# Varying a minibinder against an HTH cro/C1-type domain-containing protein

The starting design is a 92-residue minibinder that rests its first and third helices against the target, an HTH cro/C1-type domain-containing protein.

Target sequence: MTDQPINQRFASVWDALEATPQEAANMRLRAKLMLELGKTVQAWGVSQKEAAKRLNISQPRLNDVLSGKINKFSLDALVNLSEAAQLGVDIHFDASGPHPLAPA

Starting design: SEEEEGALDEEERRMFRRYARTLERLYRDYKRAVESGELNSELARRVVEALERILDDLKNIGDPAARVRFWKDLLLLSKLEQELAEEERRRQ

Backbone model:
């Protein structure tokens, strides 16, 4: 298992942790959103109580975001929180992708 | 209650055990690649450093503070890997 080519072994930690490329892609996107949410809330420079009020969520829910508890959030939930935080999230597609079709 | 906030459930414990085995293997592979020169960049060194912190925190994963550090470092690792992959593509 550890004898895979280096580019397959090092593409994403989520590829190592998840059973399928689909789950790995989902986790990678969740991780990206969660990291940016945490940075955004920190940049506000306010208490967690005030940040939770701005996001219209409970303090325990905000604490889960700031604690990085990625397994407690679906991608849908993180998208909704990102909109509430005014992150300006958008989706762009990389047409080249990490897996170009190889000639057989 | 406050006491319940610190507890791990059984599903979380099982996940952390699986994560530990996988992340240890990933760490050894990255460290070997950096030491051999297969990966030669500051981003690659930062990836190894994040994995070292992650593995240290996994040893103490029952502590809520260690869990916070673990998740934050795992999220950072994910970002660093994306940057490293972009850097490696630019070298081609």

All structures and outcomes here come from a predictive model, so real binding may differ. Residues belong to the binder unless marked as the target's.

Y19, T22, L23, L26, L74 and L77 cover a hydrophobic patch formed by target F10, V13, W14, A16 and L17. On one side, D29 makes a salt bridge with target R9. On the other, V68 and W71 lie along the target turn from S67 to N71. Each mutant is built from and compared with the template, the best design so far.

## The flanks and the hydrophobic patch

The first mutant combines D29T, at the salt bridge, with V68N, which replaces a valine touching target S67. Both together are predicted to be tolerated. T29 meets target I6 and N68 meets target K69, suggesting that the salt bridge is dispensable here.

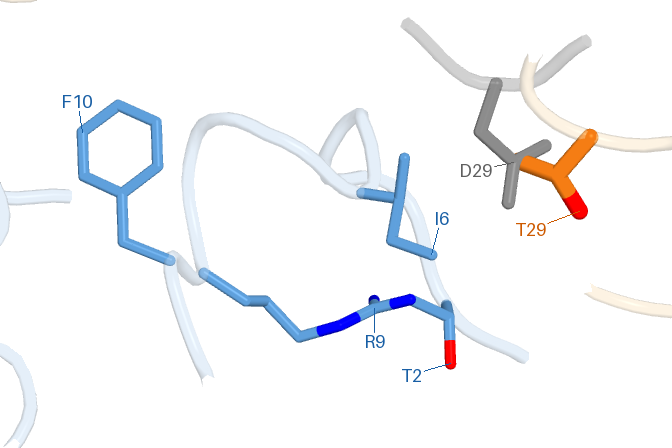
D29T near target I6, R9 and F10, with the old side chain gray, the new one orange and target residues blue. In every panel, a dashed line is a polar contact in that particular model; the text counts only contacts that most of the models share.

Y19R and L77F change residues resting on target L17 and V13, respectively, while E38P alters a loop residue grazing target I6. Predicted affinity decreases. R19 pairs with target E18, but the binder shifts and L26 leaves target V13. The new charge pair may not repay the disturbed packing.

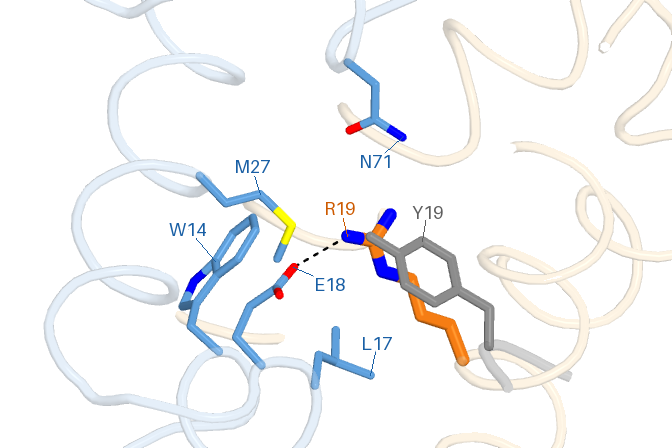
Y19R beside target L17 and E18.

D29F replaces the partner of target R9, and W71H shrinks the ring lying on target G68, I70 and N71. Predicted affinity is about the same. F29 lies against target I6 and R9, and H71 against target G68 and K69, so the new contacts may offset the old.

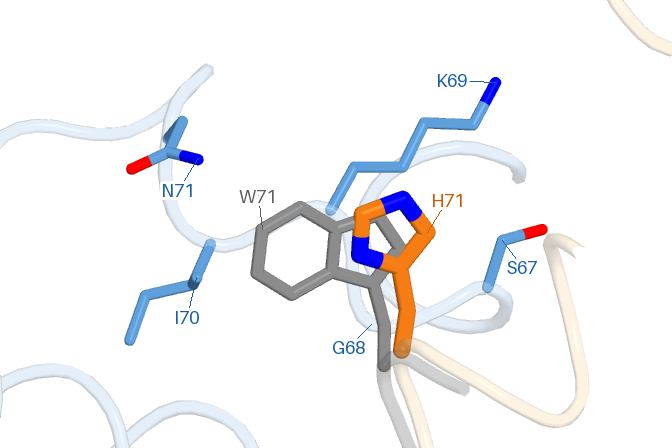
W71H along target residues S67 to N71.

## Helix 3 and the binder's amino-terminal end

K79E reverses a charge next to target L35. E81Q neutralizes a residue that touches target S12 and hydrogen bonds to the target V13 backbone. This is a far better predicted binder and becomes the template.

Q81 now bonds to the backbones of both target A11 and V13, while E79 has no persistent contact. The binder also shifts, bringing the A7 backbone and E12 to target K69, and D9 to target K72. An amide can both donate and accept hydrogen bonds, which may suit exposed backbone better than a carboxylate, but neither mutation is tested alone.

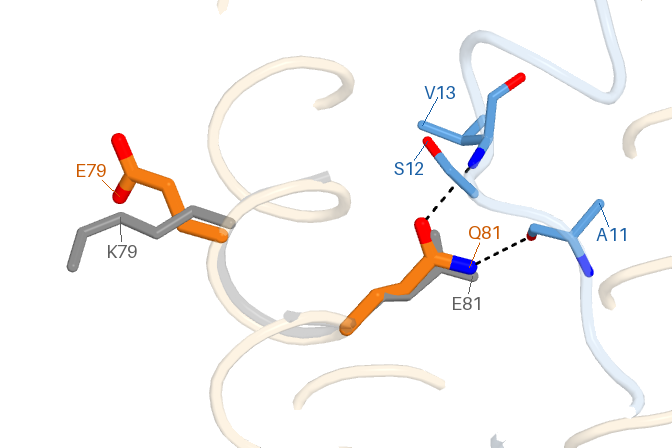
E81Q and K79E, with the old binder overlaid on the new pose and target A11, S12 and V13 shown.

E5P, E12S and D29H remove three acids that contact target N63, K69 and F10, respectively. Predicted affinity increases, and all three mutations join the template. P5 only brushes target N63, S12 hydrogen bonds to target N71, and H29 rests on target R9. Elsewhere, L39 reaches target F10 and W71 reaches target M34. These gains may outweigh the lost salt bridges to target K69 and K72.

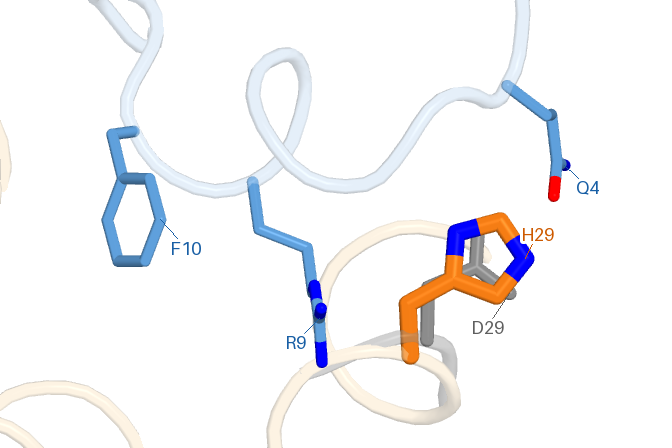
D29H near target Q4, R9 and F10.

## The target turn and the interface rim

E3S changes a residue skimming target N63, Y19R one hydrogen bonded to target E18, and R67V one bonded to the target S67 backbone. The combination is predicted to be severely damaging. R19 again pairs with target E18, while V67 touches target G68 but loses the backbone bond, which a valine side chain cannot make. R18 also loses its bond to the target L17 backbone, so either site could contribute.

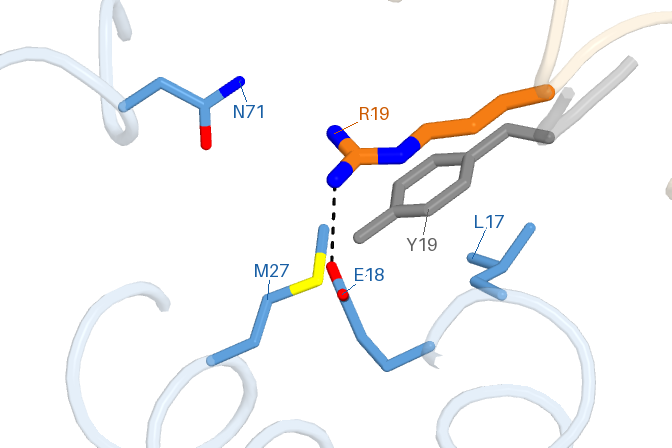
Y19R among target L17, E18, M27 and N71.

T22I alters a contact with target A16 and L17, H29S one with target R9, and R89V a residue with no regular partner. Predicted affinity holds steady. I22 covers the same residues and S29 hydrogen bonds to target R9, apparently preserving both roles.

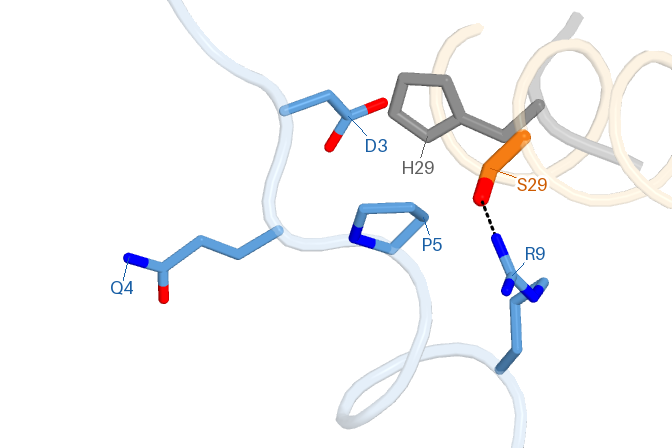
H29S near target Q4, P5 and R9.

R89V is next paired with L84I, at a leucine touching target F10. The pair is predicted to be tolerated. Both I84 and E88 lose hold of target F10, while E3 gains a salt bridge to target K72. This rim packing may contribute little, or be compensated.

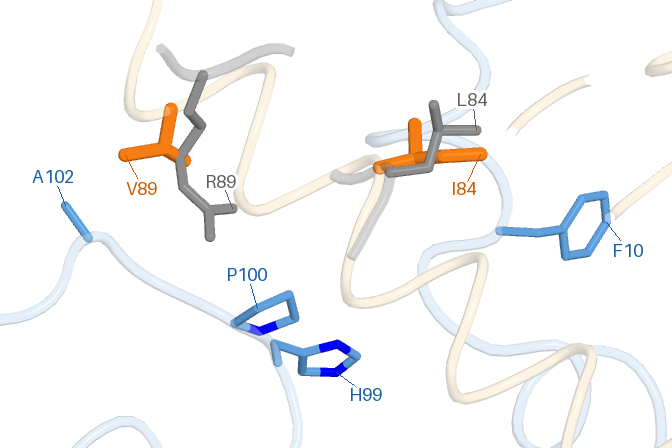
R89V and L84I with target F10, H99, P100 and A102.

P5N changes the proline grazing target N63, and E11F a glutamate lying on target N71. The mutant is a comparable predicted binder. N5 brushes target K69 and F11 still touches only target N71, so the ring seems to find no extra hydrophobic surface.

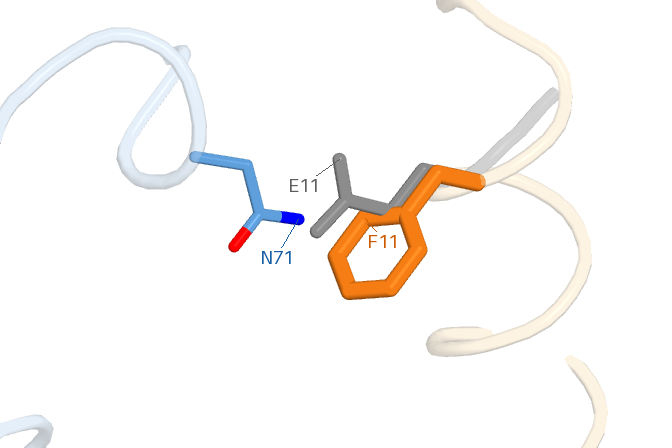
E11F beside target N71.

S78G removes a side chain lightly touching target S12, V13, W14 and R28. It comes with E86R, at a position lacking steady contact, and E88D, beside target F10. Predicted affinity is essentially unchanged. G78 stays near target V13 and W14, R86 remains free and D88 still reaches target F10, suggesting that little depends on the original side chains.

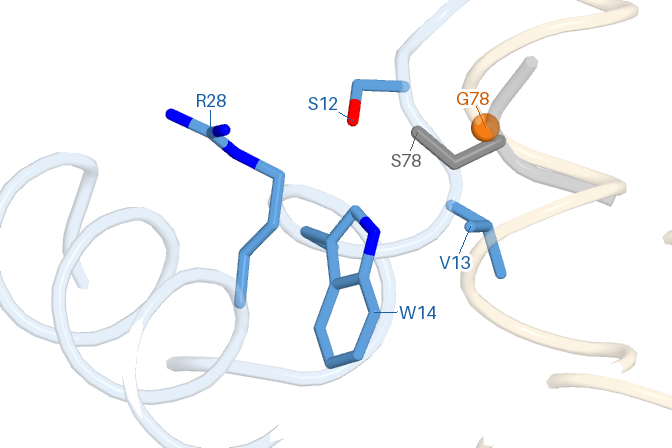
S78G near target S12, V13, W14 and R28.

H29L, R67D and L84I replace residues contacting target R9, the turn at target S67 and G68, and target F10, respectively. Predicted affinity decreases sharply. In a shifted pose, L29 meets target F10, D67 pairs with target K69 and I84 meets target I6, while W71 leaves target W14 and M34. Since L84I appears in a tolerated mutant, the other two mutations are likelier causes.

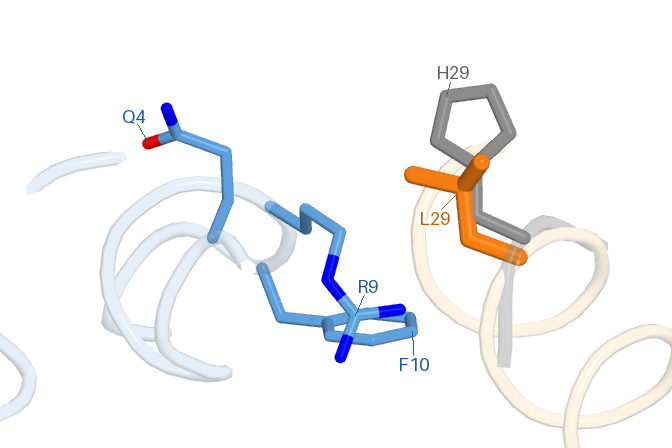
H29L near target Q4, R9 and F10.

## Around target R9 and F10

Y30E replaces a tyrosine bonded to the backbones of target R9 and F10, and A33D an alanine just reaching target R9. Together they are predicted to be tolerated. E30 loses those bonds, but D33 forms a salt bridge with target R9 that may compensate.

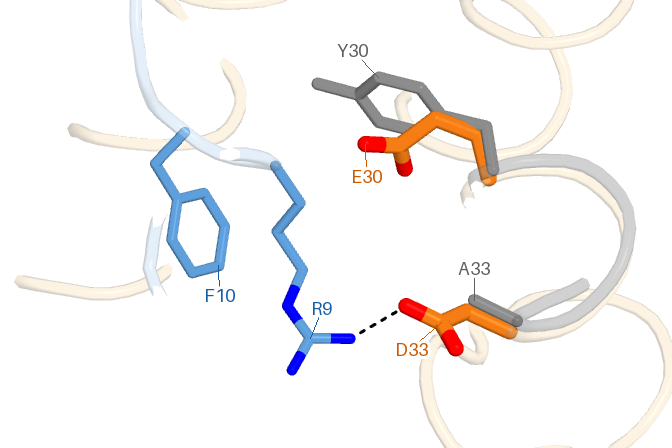
Y30E and A33D beside target R9 and F10.

A33Q lengthens that same alanine, while E88L changes a contact with target F10. Predicted affinity stays level. Q33 and L88 merely graze target I6 and N7, and E38 loses its salt bridge to target R9. This edge appears to accept several arrangements.

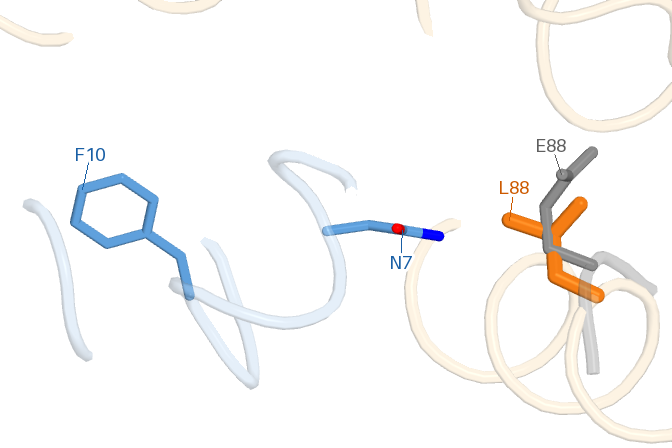
E88L near target N7 and F10.

## Between the target turn and its neighboring helix

S12Y enlarges the serine bonded to target N71, and K72D reverses a charge lying on target L35. The result is a poorer predicted binder. Y12 bonds to the target G68 backbone and D72 still touches target L35, but W71 loses target M34. Added bulk at the turn, or a carboxylate against leucine, could explain the decline.

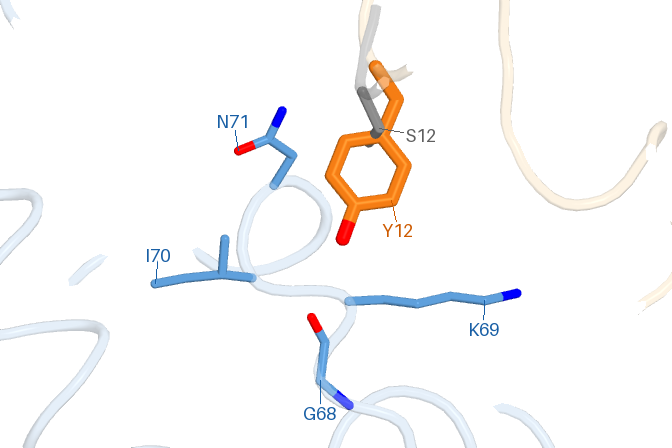
S12Y along target residues G68 to N71.

A33W changes the alanine near target R9, and R89L an unengaged arginine. They accompany W71H, at a tryptophan that now touches target W14, M27, M34, L35 and I70 and bonds to the target G68 backbone. The set is predicted to be damaging. W33 rests on target R9 and L89 skims target I6, while H71 retains only target L35 and I70. W71H may cost more than it does in the starting design because the tryptophan now has more contacts to lose.

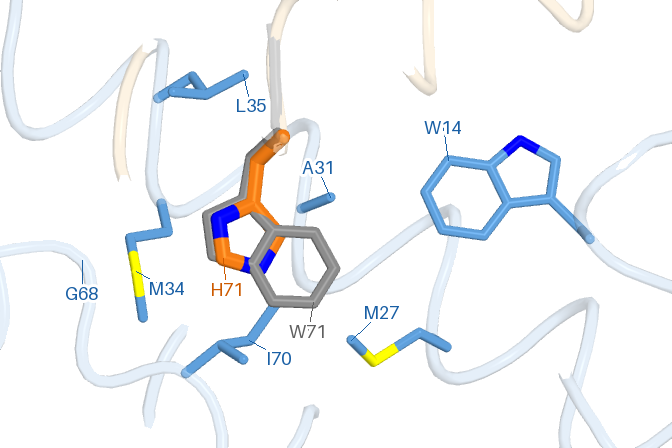
W71H among target W14, M27, M34, L35, G68 and I70.

S12H and M15W alter two partners of target N71, and H29E a partner of target R9. This is a much poorer predicted binder. W15 adds contact with target M27, but H12 loses the hydrogen bond, and E29 sits on target F10 without pairing with target R9. The lost contacts or crowding near the turn may be responsible.

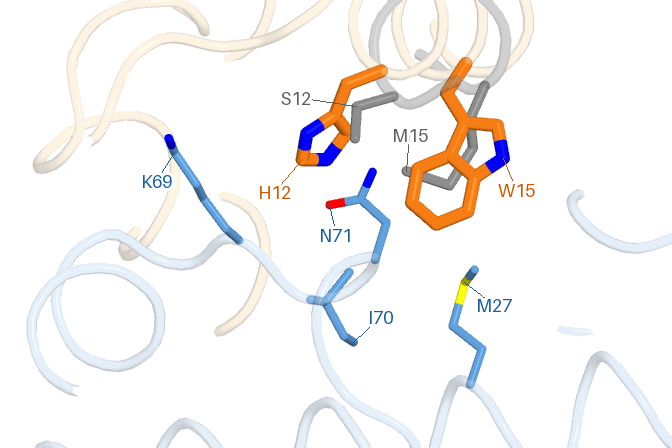
M15W and S12H near target M27, K69, I70 and N71.

E38W replaces the acid paired with target R9, and R67W the arginine bonded to the target S67 backbone. Predicted affinity decreases greatly. The binder shifts, with W38 on target Q4 and P5 and W67 along target S67 to K69. The backbone bond disappears and W71 leaves target M34, losses the added aromatic surface apparently cannot repay.

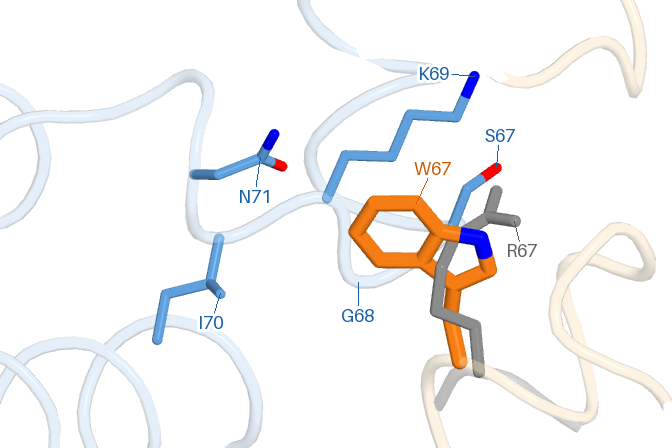
R67W along target residues S67 to N71.

## The whole interface

The best design carries E5P, E12S, D29H, K79E and E81Q. It is a far better predicted binder than the start, with a confidently modelled interface.

Final design: SEEEPGALDEESRRMFRRYARTLERLYRHYKRAVESGELNSELARRVVEALERILDDLKNIGDPAARVRFWKDLLLLSELQQELAEEERRRQ

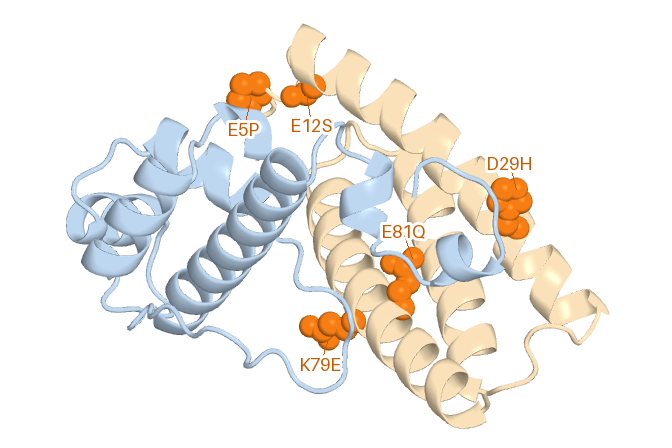
The final complex, with the target pale blue, the binder pale orange and side chains that differ from the start as orange spheres.

The predictions favor a hydrophobic center bordered by hydrogen bonds, though the mutations come in groups and individual roles remain inferences. Leucines at 23, 26, 74, 75 and 77 cover target V13, W14 and L17, and a large aromatic at 71 reaches toward target M27, M34 and L35. Around them, the favored residues are glutamine at 81 for the target A11 and V13 backbones (alongside glutamate at 79), arginine at 67 for the target S67 backbone, a small serine at 12 for target N71, and tyrosine at 19. Histidine or serine at 29 suits target R9.

Positions 11, 30, 33, 78, 84 and 88 appear more permissive. The predictions argue against replacing R67, putting arginine at 19 or a ring at 12, using leucine or glutamate at 29, and shrinking W71 once it is well packed. A new salt bridge or a larger side chain is no assurance of higher predicted affinity when existing contacts are lost in exchange.